# Shaping a minibinder against CbpM

A proline sits at the start of a helix in CbpM, the chaperone modulatory protein of Escherichia coli O1:K1 / APEC, and offers its rigid, nonpolar ring to a binder. Beyond it runs a strip of hydrophobic side chains bordered by charged ones. Here a 90-residue helical minibinder is varied against this surface, and each round of mutation is compared with the working design, the best variant up to that point. All structures and binding outcomes come from computation, and none has been measured.

Target sequence: MANVTVTFTITEFCLHTGISEEELNEIVGLGVVEPSEIQETTWVFDDHAAIVVQRAVRLRHELALDWPGIAVALTLMDDIAHLKQENRLLRQRLSRFVAHP

Starting binder sequence: SLDLEFMGRRDLEALLPFRRLVAGNLDLAERIVRLMGVTDPEDVRILAEVMARRTEDLADRIEYFLRNPGPNGQDPTPLELAFYRRRARR

Computed backbone of the complex, before any changes:
Amino acid sequence: MANVTVTFTITEFCLHTGISEEELNEIVGLGVVEPSEIQETTWVFDDHAAIVVQRAVRLRHELALDWPGIAVALTLMDDIAHLKQENRLLRQRLSRFVAHP
Amino acid sequence: SLDLEFMGRRDLEALLPFRRLVAGNLDLAERIVRLMGVTDPEDVRILAEVMARRTEDLADRIEYFLRNPGPNGQDPTPLELAFYRRRARR
Repeated sequence: MANVTVTFTITEFCLHTGISEEELNEIVGLGVVEPSEIQETTWVFDDHAAIVVQRAVRLRHELALDWPGIAVALTLMDDIAHLKQENRLLRQRLSRFVAHP
Repeated sequence: SLDLEFMGRRDLEALLPFRRLVAGNLDLAERIVRLMGVTDPEDVRILAEVMARRTEDLADRIEYFLRNPGPNGQDPTPLELAFYRRRARR
């Protein structure tokens, strides 16, 4: 059974997430969110993108930052999460060597 | 993460002031780390210090791409930028 993905036009997406089209243009340019489909002159967004933007809106409220500040914060959060995962994987590899005295 | 090599000059310049907001302010860095769900105070402190150092690295990279524009060069539209980002990831 194929999954049905909810998609949004720009107008539908802005209504759904509560941001303006100007804000959407800004956060796509900053890399906060990406459209699921890019057809020449039209963006289409899916429900994953909506979750990303809703998270970004919450973070903007929590941190009292503008969109460029949120783009930086999200990048730093991803960087830290990636480091934590790399550290976890390296410890797993090292435990194999230690377990082999 | 930010795809700096595919950003236009305007967006790169908009990011630059926030280097001081995070790098020079461990209180903000700690708030961000706590929002990620980290609860151990020592872990929060360590990760906030890592984040502050990473913000300086980010600022250096932003300045690099301001001097060395990527394939977009000028200030592309958000649609053009999304095209470039998706193609670069494939």

At the outset, binder helix 1 lies against the proline, target P68. Helix 2 meets target E62, L63 and M77, and helix 3 follows target V72, L76 and I80. Helix 4 and the binder's tail reach a separate patch around target I38 and W43.

## Helix 1 and the N-terminal loop

Round 1 makes L15D in helix 1, and the result is a large predicted loss. The leucine rests against target P68, whereas with aspartate the binder cannot be placed reliably on the target. A likely reason is the cost of stripping water from a carboxylate beside a nonpolar ring. The working design keeps L15.

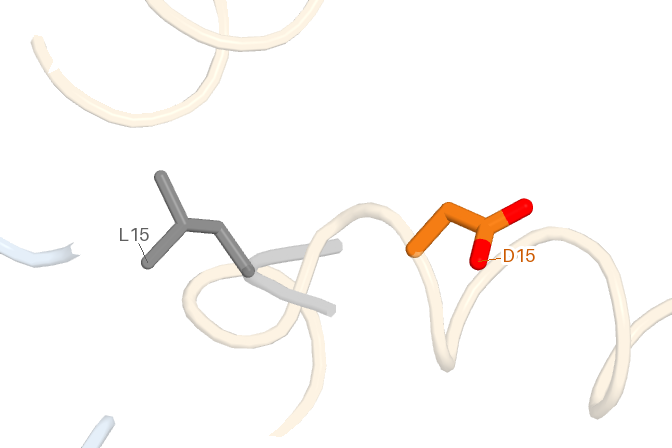
L15D, with the old binder laid onto the new pose, the old side chain in gray and the new in orange; target residues, blue in close-ups, are too distant to be drawn here. Here and below, any dashes link polar atoms that lie close in one sampled model; the discussion ignores those that don't recur across predictions.

Round 2 tries L15A, which is predicted to bind far more weakly. Again the model finds no dependable arrangement for the complex. Alanine adds no charge, so charge alone cannot explain both results. Both mutations remove the branched hydrocarbon that covers target P68, suggesting that this position needs nonpolar bulk. L15 stays.

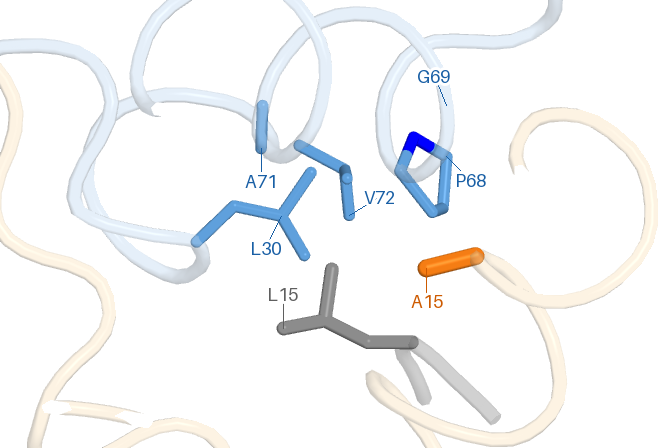
L15A beside target L30, P68, G69, A71 and V72.

In round 3, L2M in the N-terminal loop brings a predicted gain. Leucine touches target T75, while methionine keeps that contact and also reaches target A71. Its longer, flexible side chain may follow the helix surface better in this particular design. M2 enters the working design.

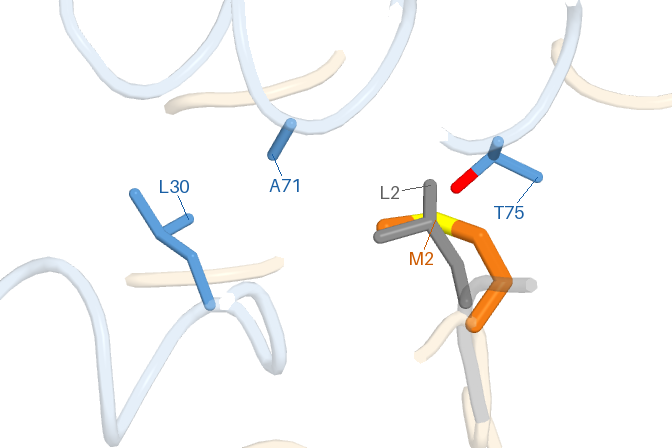
L2M with target L30, A71 and T75.

## The helical face and its borders

Round 4 combines D11S, L35E and V50I, and predicted affinity is much lower. Beforehand, binder D11 in helix 1 meets target G29 and L30, binder L35 in helix 2 meets target L63, and binder V50 in helix 3 meets target I80. Afterward, the binder's placement is too uncertain to assign contacts. Losing the aspartate or bringing a charge near target L63 could be responsible, but this round cannot separate the effects. The combination is dropped.

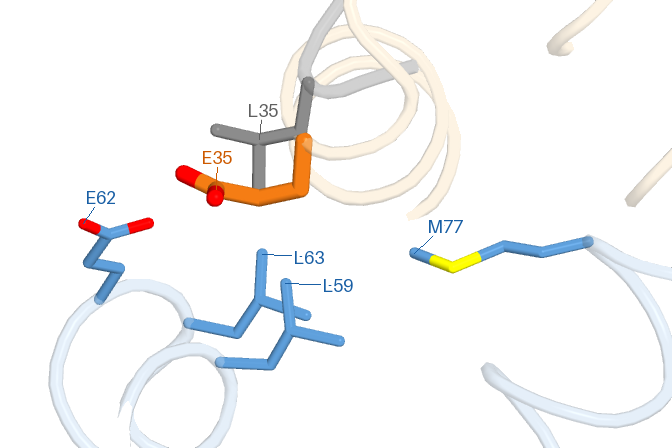
L35E among target L59, E62, L63 and M77.

F83W, in the binder's tail, leaves predicted affinity about the same in round 5. Phenylalanine leans on target W43, and the larger tryptophan touches target I38 instead. Elsewhere, binder F18 gains target L65 and binder P78 gains target V28, while binder L15 loses target L30. This looks like an even trade of nonpolar contacts, and F83 remains.

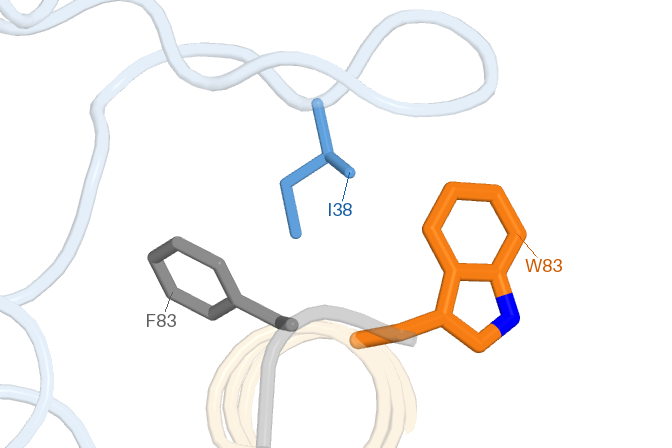
F83W near target I38, with the old binder laid onto the new pose.

Round 6 combines F18A, D43E and V50I, which together are expected to help. In helix 1, the phenylalanine lies against target V72, while the much smaller alanine sits by target P68. In helix 3, binder D43 has no lasting partner, but glutamate, longer by a methylene group, forms a salt bridge with target K84. Isoleucine at binder position 50 retains target I80 and extends to target L83.

Binder V22 and T55 also come against target L76, although the salt bridge from binder R54 to target D79 is lost. Removing a bulky ring while lengthening side chains on helix 3 may let the helices settle more snugly, but no single mutation can claim the gain. All three are carried forward.

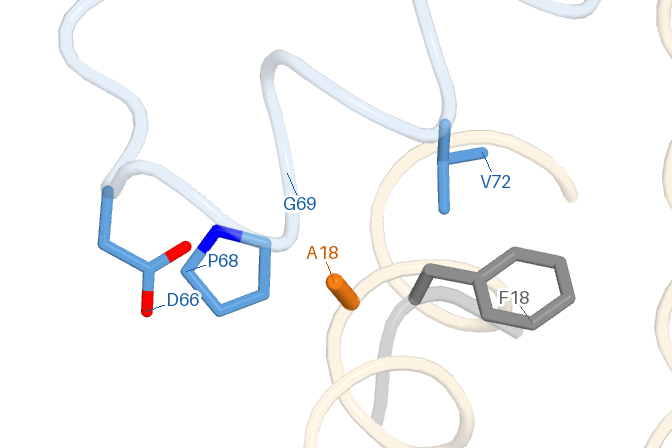
F18A with target D66, P68, G69 and V72.

## Helix 2 and the terminal loops

Round 7 introduces M2L, L35E and R87A, with no appreciable change in predicted affinity. Leucine at binder position 2 holds target T75 but gives up target A71 and V72. Binder E35 keeps the leucine's contacts with target E62 and L63, adds target L59 and forms a salt bridge with target R58. That attraction may be offset by the nearby negative charge of target E62. Binder position 87 has no steady partner in either form.

The working design is unchanged. Since L35E and V50I have now each been tolerated in other company, suspicion for the loss in round 4 falls on D11S, though the differing backgrounds leave room for doubt.

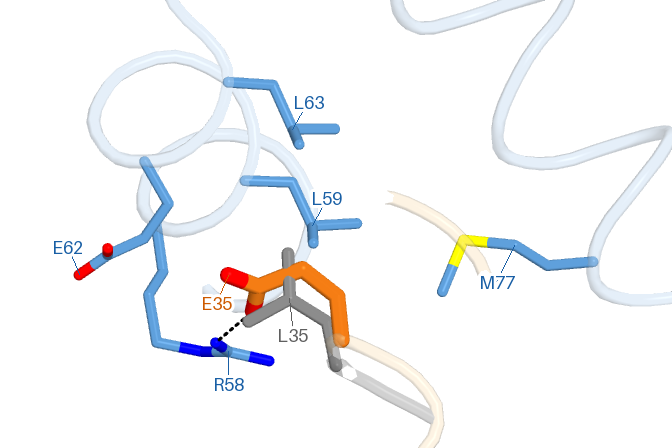
L35E with target R58, L59, E62, L63 and M77.

In round 8, I32L in helix 2 is predicted to bind about as tightly as the working design. Isoleucine touches target L63 and M77, whereas leucine touches target A73 and M77. Moving the branch point preserves size and hydrophobicity, which seems to be enough here. I32 is retained.

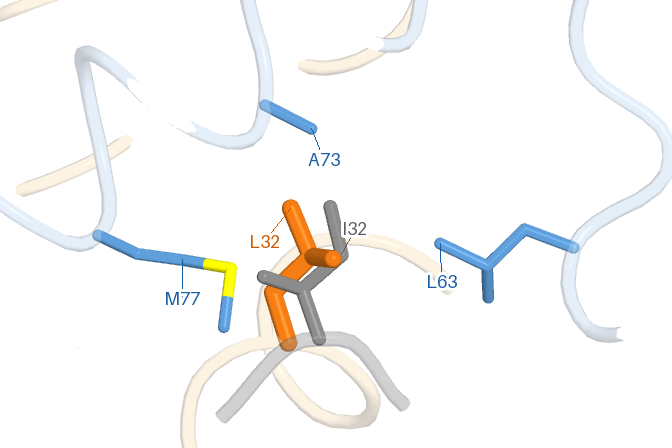
I32L among target L63, A73 and M77.

Round 9 makes L35A, which is expected neither to help nor to hurt. The leucine's contacts with target E62 and L63 disappear, the binder shifts, and the backbone of its A35 forms a hydrogen bond to target R55. Binder I32 also reaches target A73. These adjustments may compensate for the lost bulk, in contrast to the same truncation at binder position 15. The working design keeps L35.

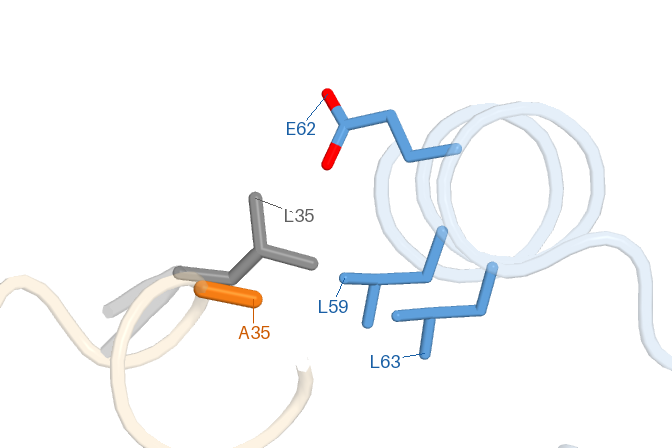
L35A beside target L59, E62 and L63.

Predicted affinity also holds level in round 10, with R31W in helix 2. Arginine donates a hydrogen bond to the backbone of target E62 and lies along target L63, while tryptophan only grazes them. The binder shifts, bringing its L21 against target V72 and A73 but taking its V22 and T55 off target L76. The arginine's hydrogen bond appears replaceable, yet the exchange offers no advantage and R31 stays.

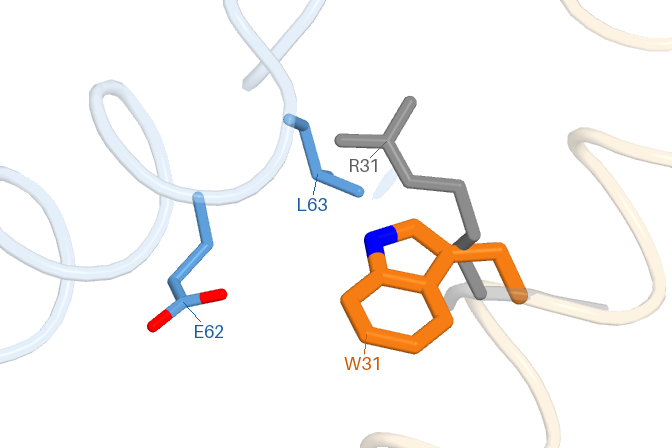
R31W near target E62 and L63.

Round 11 groups M2L, Y84R and R87K, and the prediction is essentially unchanged. This time leucine matches methionine's contacts with target A71, V72 and T75, and its backbone adds a hydrogen bond to target T75. Neither tail position engages the target steadily, before or after. Methionine's advantage in round 3 may therefore depend on the rest of the binder, or be masked here by the tail mutations. None of the three is adopted.

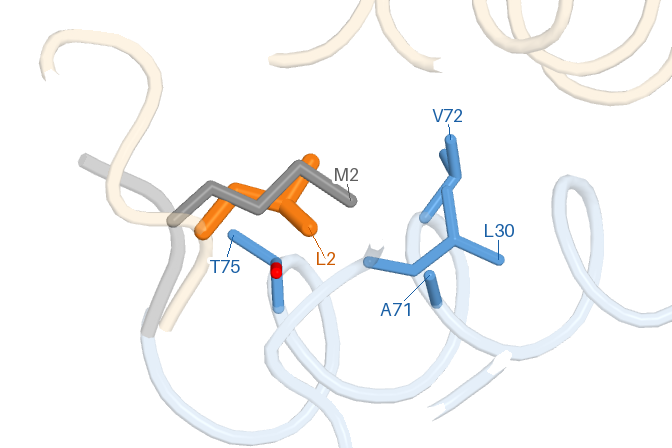
M2L with target L30, A71, V72 and T75.

With L35I in round 12, there is neither a predicted gain nor a loss. Isoleucine stays against target L63 and trades target E62 for target L59. Taken with the glutamate and alanine variants, this suggests that binder position 35 occupies a forgiving edge of the interface, where charged and nonpolar neighbors mix. L35 remains.

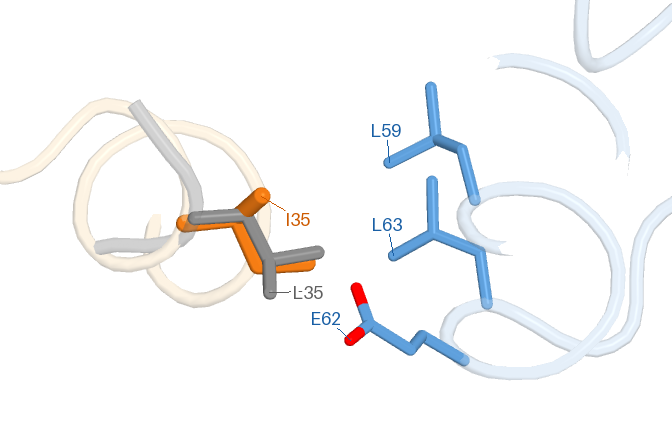
L35I beside target L59, E62 and L63.

## The tail and the central hydrophobic strip

Round 13 places Y84D in the binder's tail, for a slight predicted gain. Neither tyrosine nor aspartate makes a lasting contact with the target, so local contacts do not explain the result. The binder shifts, its R54 regains the salt bridge with target D79, and its L79 reaches target N25 and V28, while its V22 leaves target L76. Any benefit is probably indirect. D84 joins the working design.

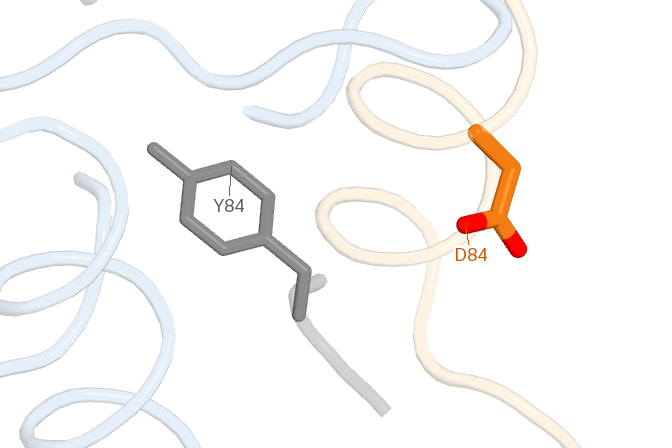
Y84D, with the old binder laid onto the new pose and no target residue near enough to be drawn.

Round 14 returns to I32L in this new background, and predicted binding is much the same. Leucine now keeps both target L63 and M77 while adding target A73. However, binder M2 loses target V72, binder T55 loses target L76, and the salt bridge from binder R54 breaks. A local addition can apparently be cancelled by changes elsewhere, and I32 stays.

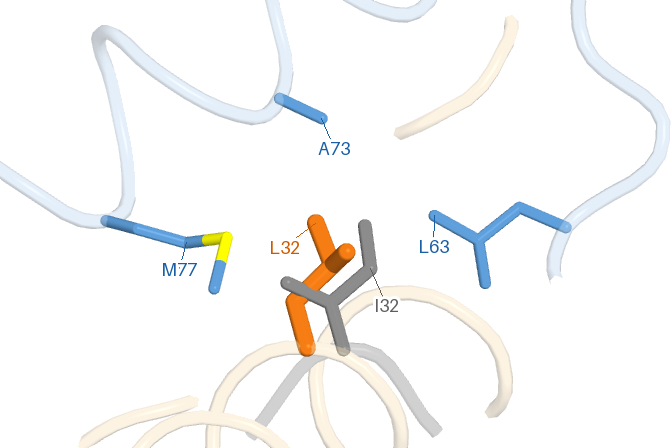
I32L with target L63, A73 and M77.

In round 15, R19A in helix 1 is predicted to bind more tightly. Arginine has no steady partner, and alanine only brushes target V72. Nearby, binder V22 comes against target V72 as binder L58 leaves it, and binder R54 loses its salt bridge with target D79. The direct contact seems too faint to explain the gain. Removing a long, charged side chain may instead let helix 1 sit more comfortably beside the nonpolar strip. A19 is carried forward.

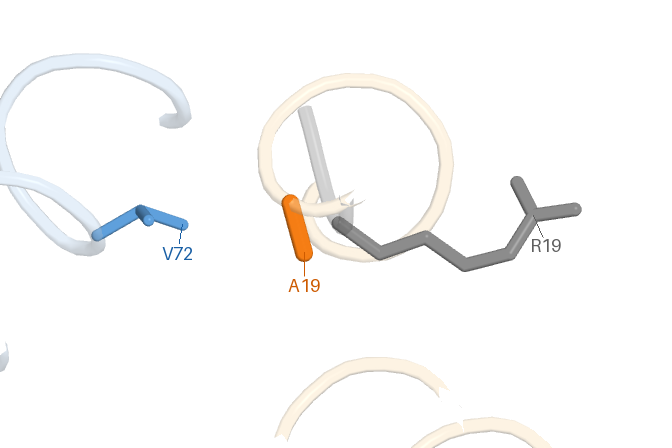
R19A near target V72.

## Helix 4 and the target's strands

Round 16 makes A82V in helix 4, leaving predicted affinity about where it was. Alanine has no persistent contact in the working design, while valine reaches target T41. Binder L79 also gains target I10 and L24, and binder M2 loses target V72. Extra contact at this outlying patch seems to add little, so A82 is retained.

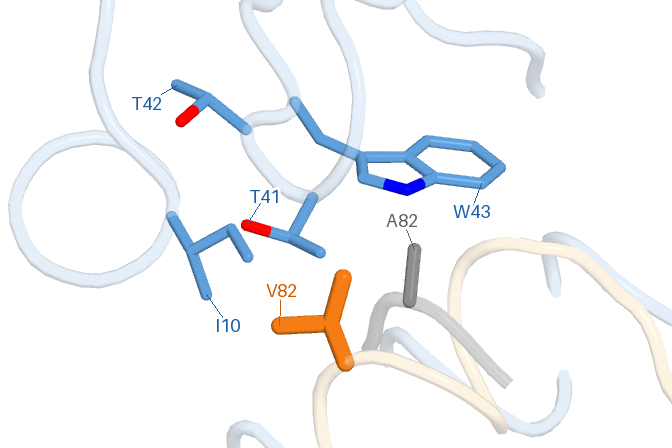
A82V with target I10, T41, T42 and W43.

L79W, in round 17, is expected to make little difference. The binder's leucine spans target I38 and W43, whereas tryptophan touches only target W43. Binder R54 recovers its salt bridge with target D79, but binder D11 loses target L30. The larger ring brings no evident improvement in fit, and the working design keeps L79.

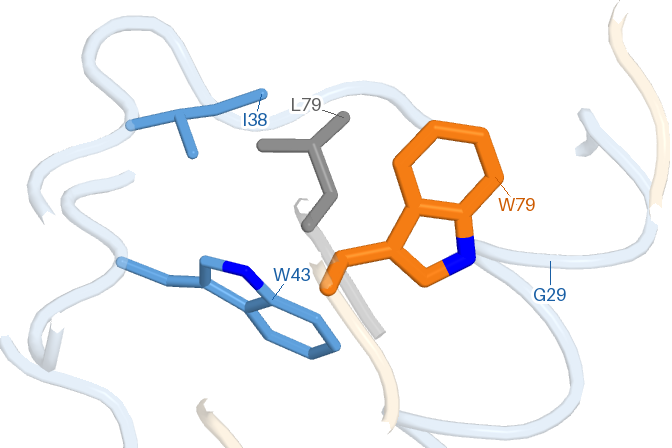
L79W beside target G29, I38 and W43.

## The whole interface

The best design of the series is the working design from round 15, which carries L2M, F18A, R19A, D43E, V50I and Y84D. It is predicted to bind far more tightly than the starting binder, and its interface is modelled with confidence.

Final binder sequence: SMDLEFMGRRDLEALLPAARLVAGNLDLAERIVRLMGVTDPEEVRILAEIMARRTEDLADRIEYFLRNPGPNGQDPTPLELAFDRRRARR

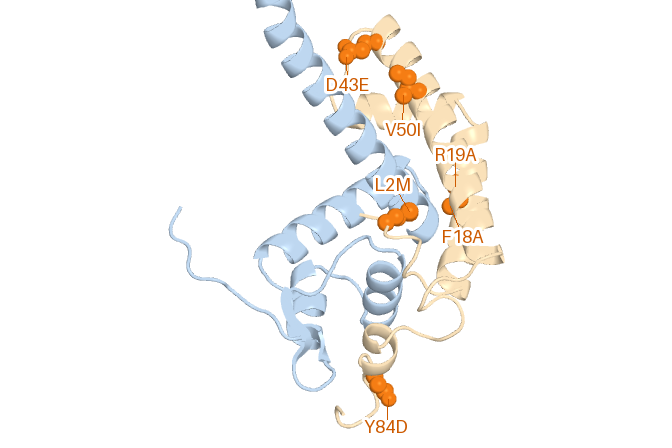
The final complex, with the target in pale blue, the binder in pale orange and the side chains that differ from the start as orange spheres.

The predictions favor a binder that covers target P68 and L30 with a substantial hydrophobic side chain. Binder L15 fills this role, and both aspartate and alanine there bring large predicted losses. Binder D11, against target G29 and L30, is prudent to keep, although it is never changed alone. Farther along helix 1, small side chains are favored: alanine at position 19 on its own evidence, and alanine at position 18 as part of a combination.

Along the target's hydrophobic strip, the favored design supplies nonpolar partners. Binder M2 and V22 cover target V72, binder I32 and M36 meet target M77, and binder L47, I50 and M51 surround target I80. Methionine is favored at binder position 2, with leucine adequate in some combinations, and either isoleucine or leucine serves at position 32. At the strip's end, binder E43 pairs with target K84, sharing its predicted benefit with binder A18 and I50.

Binder positions 31 and 35 tolerate the substitutions tried, and aspartate at position 84 is slightly favored despite having no steady contact. Larger side chains at binder positions 79, 82 and 83 bring no predicted gain. Above all, the predictions advise against shrinking the leucine that covers target P68 or replacing it with an acidic residue.